The target was phosphoribosyl-AMP cyclohydrolase.

Target sequence: MVELNFEKSVDGLLPAVVQDYVSGEVLMLAYINKLSWEKTLETGQAHYWSRSRNSLWLKGESSGNVQVIHDILVDCDSDTVVFKVDQIGDAACHTGHRSCFFRRVHQGELVVEGKPLFDPAQVYGSK

Starting nanobody, numbered sequentially along the chain: QVQLQESGGGLVQAGGSLRLSCAAAGRTRGIHFMGWFRQAPGKEREFVGTMNSLINKAYYADSVKGRFIISRDNAKNTVYLQMNSLKPEDTAVYYCAAARGKLDEPSDAEYWGQGTQVTVSS

A model of the two together, with the target as the first chain:
């Protein structure tokens, strides 16, 4: 099993950049630890570590909108990964947007681009 | 757009061996799980084993552990099932399957082969 340099991080977390495997669009940034990394490799589905919940997180578990691993790239220091994924259900963000990076900095303000693909309250509740 | 071609089935005496092959063709990049299921007459299709190529690890049903070995030739996009110490209860149609994610239930499979008959005589 490929190992990452989790020991370089104080909290044992490393960043994962998530891209659409077809378009190359950056969908989100999340964090992985050894457990979520191993679960991702074992299942072919992206798993992350939630610092706020202090728990393993299978992306899309409640909605069925999992991220299927197409490719994994590892940086030169083995402390950052890119997950090239097929985002099932089209939305990577809990807000319903395709990408979590849906706001543009313009003239000192955040300007929303695009519209949610679904109502997040219907999928995830009010959180 | 992934085609699976099985071969190697046949008739064998109990205690004997067979080696099945499954060649994958088409858009195989991103297919990380390939494996085998089987279906005996009058029974549901059941898991035999799978190869996870992300970690180069094979997983097996309890009924075949220690007797069956899955291997992969990456250059040929081919997965093999070496079946040793065959028993009459191993008689079934053997199906190759492939998926991008985990593959341990028939519903996980995104692609199926046509099946190859294995018959183990007592």
């Amino acid at each position: 099993m490929v190992e990452l340099n989790f020991e370089k991080s104080v909290d044992g977390l490393l960043p994962a950049v998530v891209q659409d495997y077809v378009s190359g669009e950056v969908l989100m940034l999340a964090y992985i630890n050894k457990l979520s990394w191993e679960k991702t490799l074992e299942t072919g589905q992206a798993h992350y570590w939630s610092r706020s919940r202090n728990s393993l997180w299978l992306k899309g578990e409640s909605s069925g909108n999992v991220q299927v691993i197409h490719d994994i790239l590892v940086d030169c220091d083995s402390d950052t990964v890119v997950f090239k994924v097929d985002q099932i259900g089209d939305a990577a963000c809990h807000t319903g947007h395709r990408s979590c990076f849906f706001r543009r900095v313009h003239q000192g303000e955040l300007v929303v681009e695009g519209k949610p693909l679904f109502d997040p309250a219907q999928v995830y509740g009010s959180k | 757009q992934v085609q699976l071609q099985e071969s190697g089935g046949g008739l064998v005496q109990a205690g004997g061996s067979l080696r099945l092959s499954c060649a994958a063709a088409g858009r195989t990049r991103g297919i990380h799980f390939m494996g085998w299921f089987r279906q005996a007459p009058g029974k549901e299709r059941e898991f035999v084993g799978t190869m996870n190529s992300l970690i180069n690890k094979a997983y097996y049903a309890d009924s075949v552990k220690g007797r069956f070995i899955i291997s992969r030739d990456n250059a040929k996009n081919t997965v093999y099932l070496q079946m040793n110490s065959l028993k009459p209860e191993d008689t079934a149609v053997y199906y190759c399957a492939a998926a991008r994610g985990k593959l341990d239930e028939p519903s996980d499979a995104e692609y199926w082969g046509q099946g190859t008959q294995v018959t183990v005589s007592s």

All structures and binding effects described here were computed, not measured.

## Trial 1: L54M

L54M, in CDR2, was predicted to leave the complex about as stable as before. The binder's Leu54 rested against Leu41, in a target helix. Methionine kept that contact and reached the target's Ile72, while the binder's Ile55 met the target's Glu42. One hydrophobic side chain apparently stood in for another, and the starting sequence remained the working design.

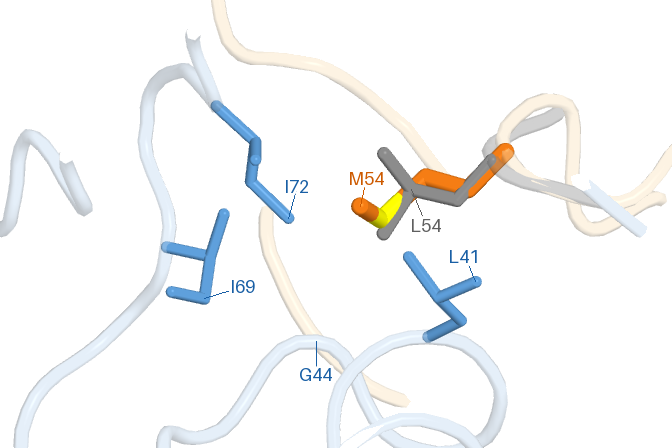
L54M near the target's Leu41, Gly44, Ile69 and Ile72, with the old side chain gray, the new one orange and target residues blue. Here and below, any dashes link polar atoms that lie close in one sampled model; the discussion ignores those that don't recur across predictions.

## Trial 2: N52T

N52T, in CDR2, was evaluated next, and the predicted effect was unfavorable. The binder's Asn52 hydrogen-bonded to the target backbone at Leu41 and Glu42, whereas threonine only grazed Leu41, probably lacking the amide's reach and geometry. The binder's His32 also lost its hydrogen bond to the target's Ile69, and Arg100 lost contact with the target's Val68. New packing elsewhere did not compensate.

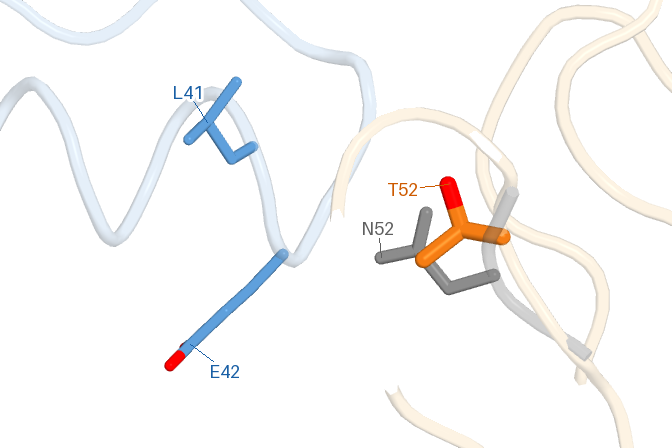
N52T with the target's Leu41 and Glu42.

## Trial 3: F33P

With F33P, in CDR1, predicted affinity fell sharply. The binder's Phe33 had lain against the target's Thr43, and the proline variant could not be placed reliably. Losing the broad aromatic ring may have been responsible, perhaps compounded by proline's constraint on the backbone.

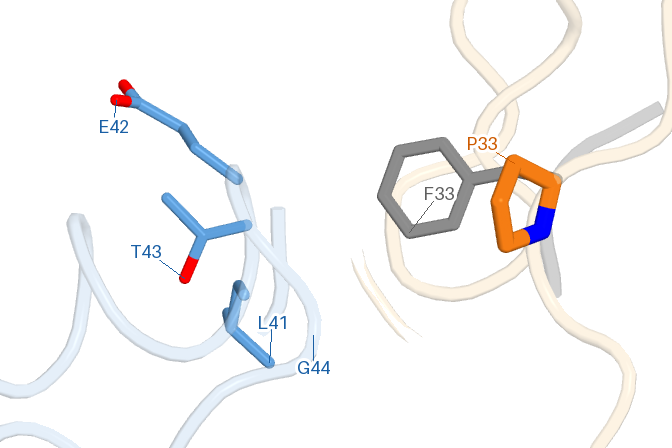
F33P with target residues Leu41 to Gly44.

## Trial 4: K102Y

K102Y, in CDR3, gave a weaker predicted binder than the working design. The binder's Lys102 made a backbone-to-backbone hydrogen bond with the target's Thr43. Tyrosine preserved it and added packing against Thr43, so the contacts did not explain the decline.

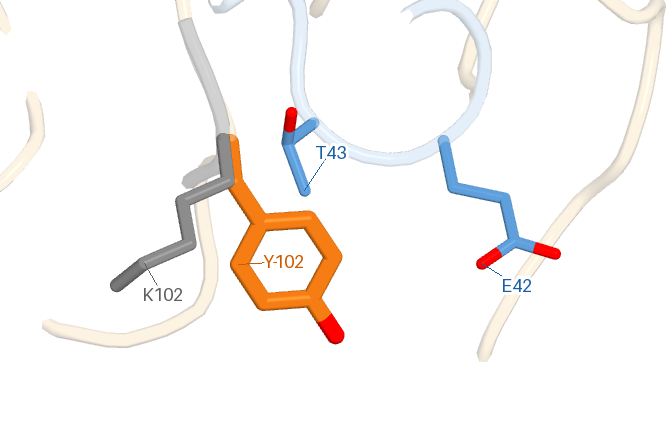
K102Y with the target's Glu42 and Thr43.

## Trial 5: G30D

G30D, in CDR1, greatly destabilized the modelled complex. The binder's Gly30 had brushed Ile69 and His70 on a target strand, and with aspartate the binding orientation became uncertain. A side chain may have disturbed a loop shape that depended on glycine, and a negative charge may have been unwelcome near the target's Asp71.

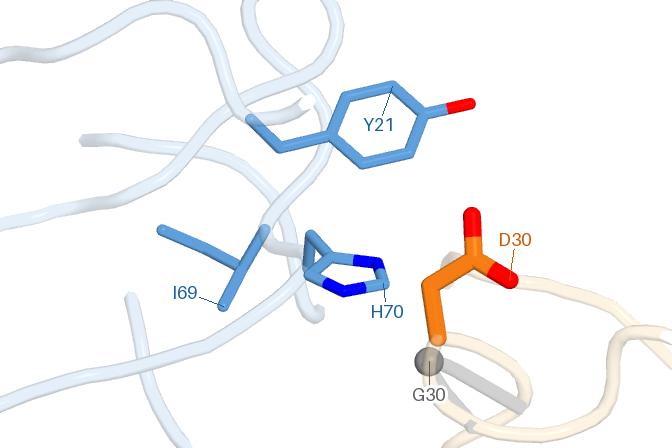
G30D with the target's Tyr21, Ile69 and His70.

## Trial 6: G30H

The prediction for G30H was unfavorable. Unlike glycine, histidine made firm contact with the target's His70, but the binder's neighboring Arg29 stopped packing against that residue. A new contact between the binder's Ile55 and the target's Glu42 did not offset the change. Both replacements suggested that this part of CDR1 worked best without a side chain.

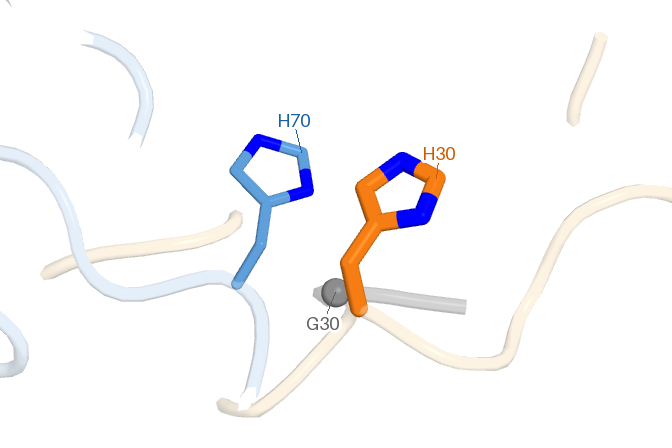
G30H with the target's His70.

## Trial 7: S107G

Under S107G, in CDR3, predicted affinity held about steady. Neither serine nor glycine kept a consistent contact with the target, which probably explained the tolerance. The substitution was not carried forward.

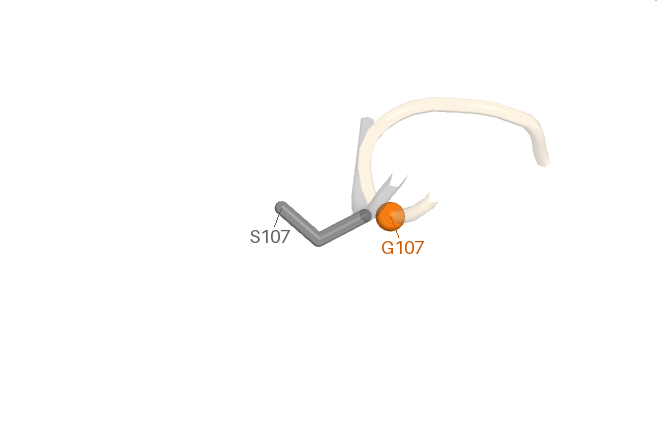
S107G, with no target residue close enough to be drawn.

## Trial 8: G101F

The binder with G101F, in CDR3, was predicted to be far weaker than the working design. Its Gly101 had only skimmed the target's Thr43, and the phenylalanine variant found no dependable binding position. The ring was probably too large for the space beside that residue.

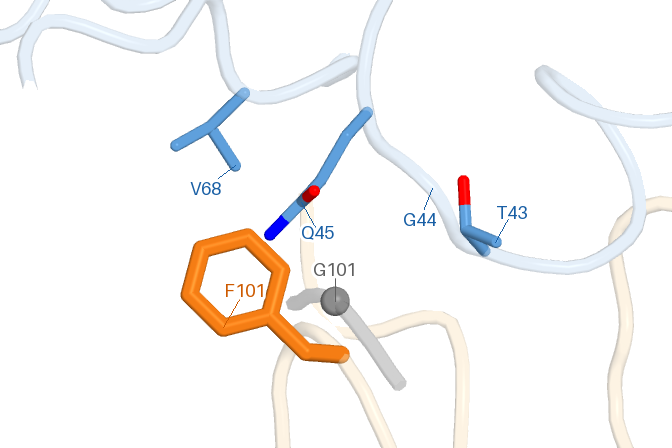
G101F with the target's Thr43, Gly44, Gln45 and Val68.

## Trial 9: R100S

R100S, in CDR3, was computed to destabilize the complex. The binder's Arg100 leaned on the target's Val68 and formed a salt bridge with its Asp86. Serine, short and uncharged, did neither and made only glancing contact with target residues Val68 to His70. The binder's Arg29 also lost its packing against the target's His70, although Ile55 picked up the target's Glu42.

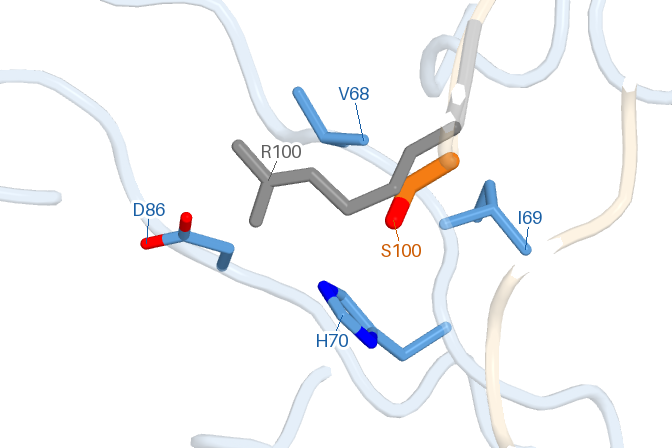
R100S with the target's Val68, Ile69, His70 and Asp86.

## Trial 10: R100L

R100L was also assessed, with an unfavorable predicted effect. Leucine kept the contact with the target's Val68 and added His70, but could not form the salt bridge. The binder's Arg29 again lost its packing against His70, while Phe33 gained the target's Gly44. Hydrophobic contact evidently could not replace the charge pair.

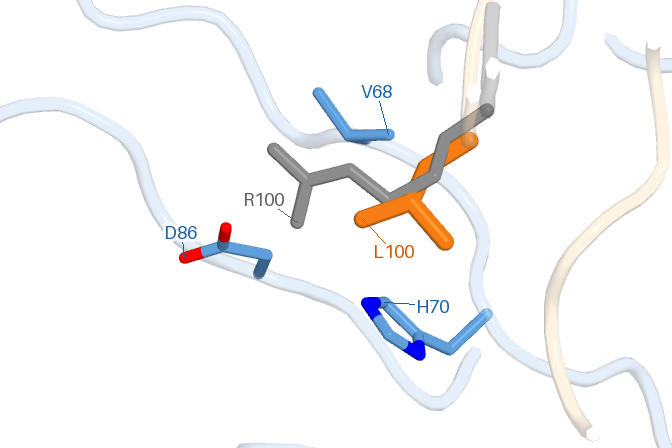
R100L with the target's Val68, His70 and Asp86.

## Trial 11: R100E

R100E lowered predicted affinity steeply. No reliable complex emerged, plausibly because glutamate put a negative charge where arginine had paired with the target's Asp86. Removing the positive charge had hurt and reversing it hurt more, consistent with an important salt bridge.

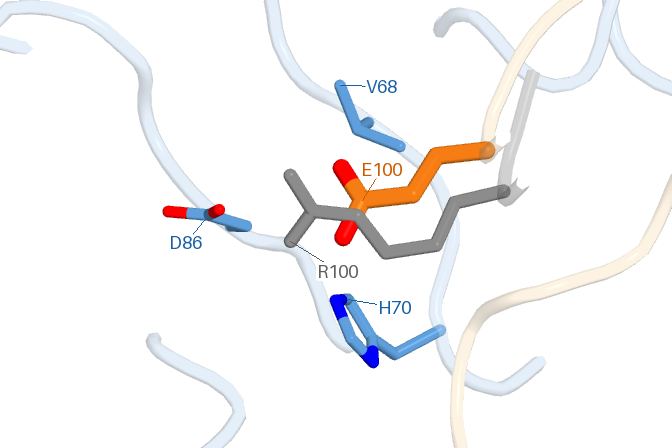
R100E with the target's Val68, His70 and Asp86.

## Trial 12: F33V

F33V gave a much weaker predicted binder than the working design. As with proline, the model could not settle on a bound arrangement. Valine is hydrophobic but short and branched, and probably could not cover the target's Thr43 as phenylalanine had.

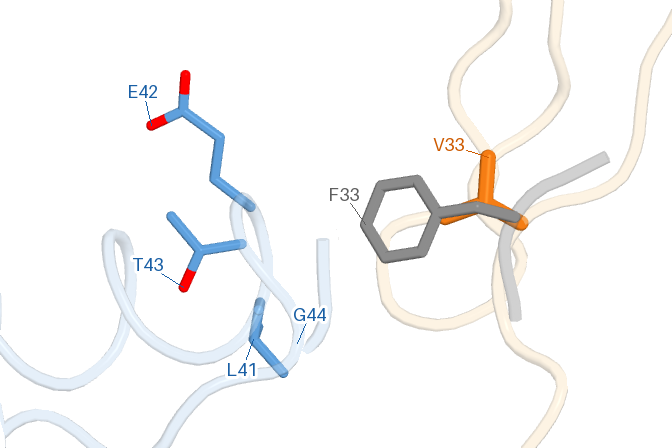
F33V with target residues Leu41 to Gly44.

## Trial 13: L54R

L54R was predicted to destabilize the complex severely. Leucine's contact with the target's Leu41 gave way to an uncertain binding mode. Since methionine had been tolerated, the likely problem was arginine's bulky charged tip at a hydrophobic patch.

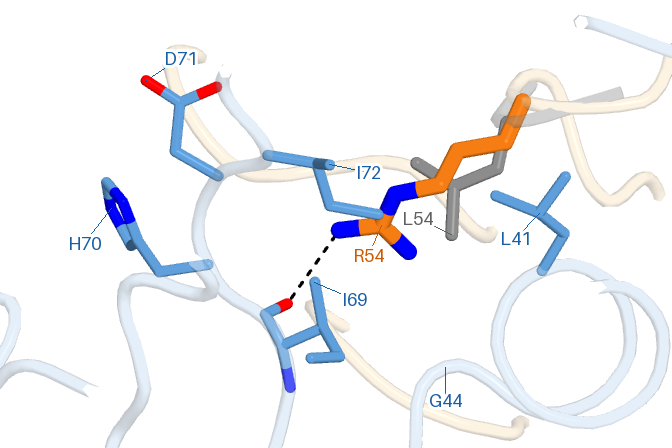
L54R with the target's Leu41, Gly44 and Ile69 to Ile72.

## Trial 14: G101T

For G101T, the predicted effect on binding was favorable. Where glycine had scarcely reached the target's Thr43, threonine nestled against its Gln45 and Val68. A small side chain apparently filled a gap too tight for phenylalanine, and threonine's mix of hydroxyl and methyl may have suited these polar and nonpolar neighbors. G101T was carried into the working design.

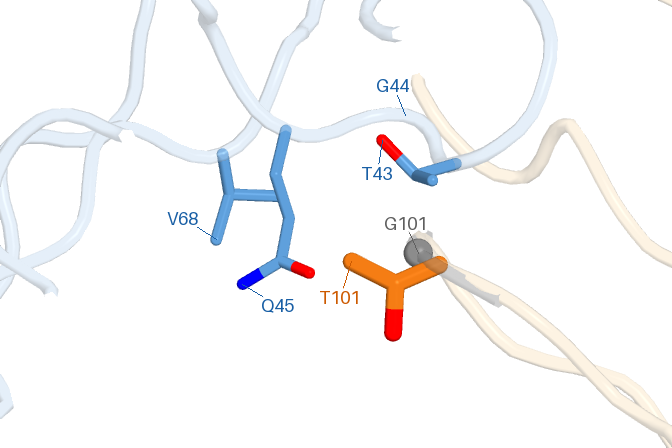
G101T with the target's Thr43, Gly44, Gln45 and Val68.

## Trial 15: F33Q

When F33Q was added to the G101T design, predicted affinity fell. Glutamine lost phenylalanine's contact with the target's Thr43 and only brushed Glu42. The backbone hydrogen bond from the binder's Lys102 to Thr43 disappeared too, suggesting that the ring helped hold CDR3 in place against the target helix.

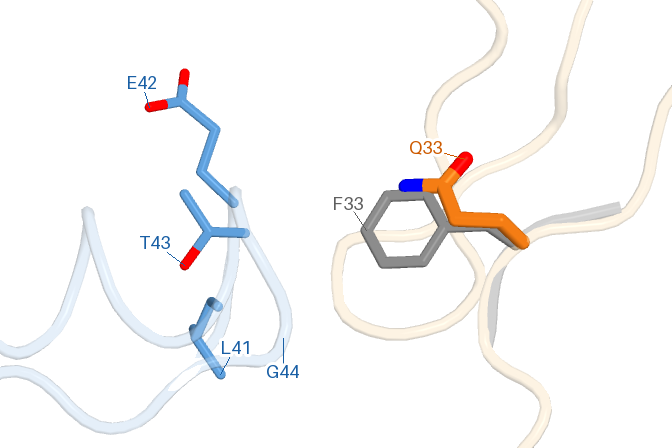
F33Q with target residues Leu41 to Gly44.

## Trial 16: K102M

The binder with K102M was predicted to be stronger than the working design. Methionine kept lysine's backbone hydrogen bond to the target's Thr43 and added no contact, so the contacts left the gain unexplained. Given the earlier tyrosine result, a flexible, uncharged side chain may have fitted better than either a charge or a ring. The working design became G101T/K102M.

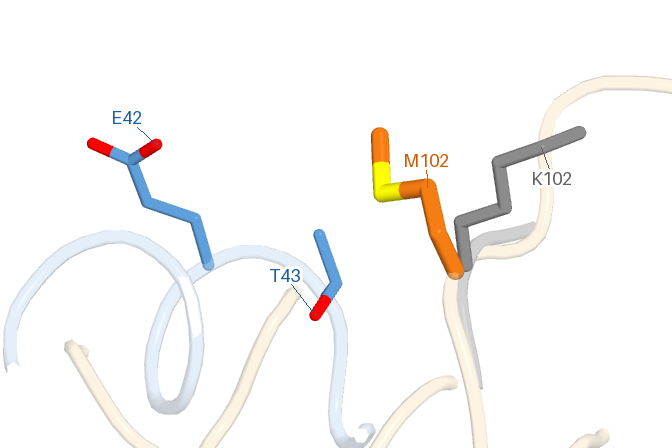
K102M with the target's Glu42 and Thr43.

## Trial 17: L54R

L54R, this time added to G101T/K102M, destabilized the modelled complex. Arginine kept leucine's contact with the target's Leu41, reached Ile69 and hydrogen-bonded to its backbone. The binder's Arg100 also gained packing and a hydrogen bond with the target's His70. However, the binder's His32 lost its own bond to Ile69, so arginine may have displaced an existing partner. The penalty was smaller than before, but the charged side chain again seemed a poor fit.

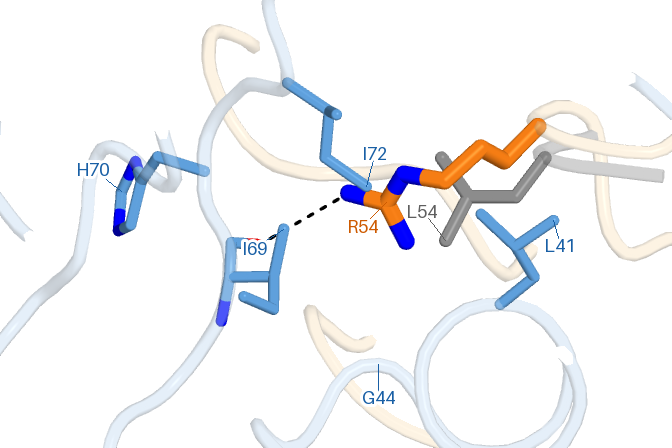
L54R with the target's Leu41, Gly44, Ile69, His70 and Ile72.

## Trial 18: N52K

The computed effect of N52K was strongly unfavorable. Lysine lost asparagine's hydrogen bonds to the target backbone at Leu41 and Glu42, and merely grazed Glu42 despite their opposite charges. Two more bonds vanished, from the binder's His32 to the target's His70 and from the binder's Met102 to the target's Thr43. As with threonine, losing the amide appeared to unsettle other parts of the interface.

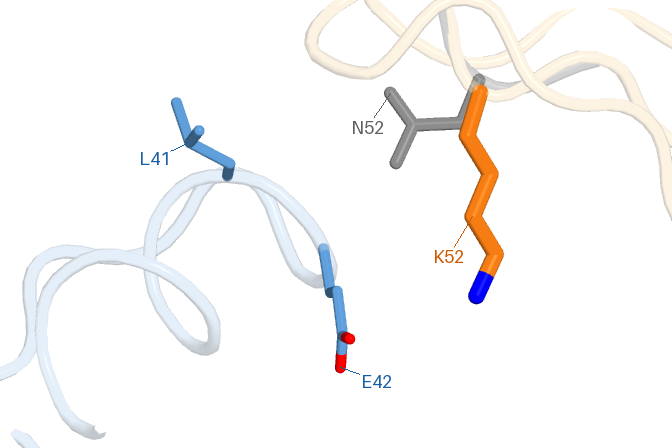
N52K with the target's Leu41 and Glu42.

## The final design

The best design was G101T/K102M. It was predicted to bind far better than the starting nanobody, with moderate confidence in the modelled interface.

Final sequence: QVQLQESGGGLVQAGGSLRLSCAAAGRTRGIHFMGWFRQAPGKEREFVGTMNSLINKAYYADSVKGRFIISRDNAKNTVYLQMNSLKPEDTAVYYCAAARTMLDEPSDAEYWGQGTQVTVSS

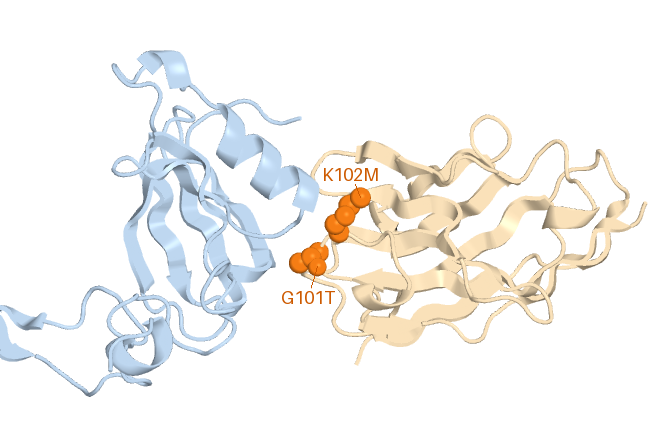
The whole final complex, with the target pale blue, the binder pale orange and the G101T/K102M side chains as orange spheres.

## What the target wanted from a binder

At the target's helix, Leu41 to Thr43, the predictions favored a binder with Asn52 to hydrogen-bond to the backbone and the ring of Phe33 to cover Thr43. They also favored an uncharged hydrophobic residue, leucine or methionine, at binder position 54 against the target's Leu41. The binder's Ile55 touched the target's Met1 and Leu41 but was never varied.

Along the target's strands, the predictions favored the binder's Arg100, which combined packing against Val68 with a salt bridge to Asp86, and glycine at binder position 30. The binder's Arg29 paired with the target's Asp71, and its His32 bonded to the target backbone at Ile69 and His70. Neither was substituted, but several weaker predicted binders lost contacts from them.

Both predicted gains came in CDR3: a small threonine at 101 against the target's Gln45 and Val68, and methionine at 102 with the backbone bond to the target's Thr43 intact. The predictions argued against aromatic bulk at those two positions, arginine at 54, loss or reversal of the charge at 100, and every replacement tried at 30, 33 and 52. Extra contacts alone did not ensure better predicted binding, particularly when existing hydrogen bonds or a salt bridge were lost in exchange.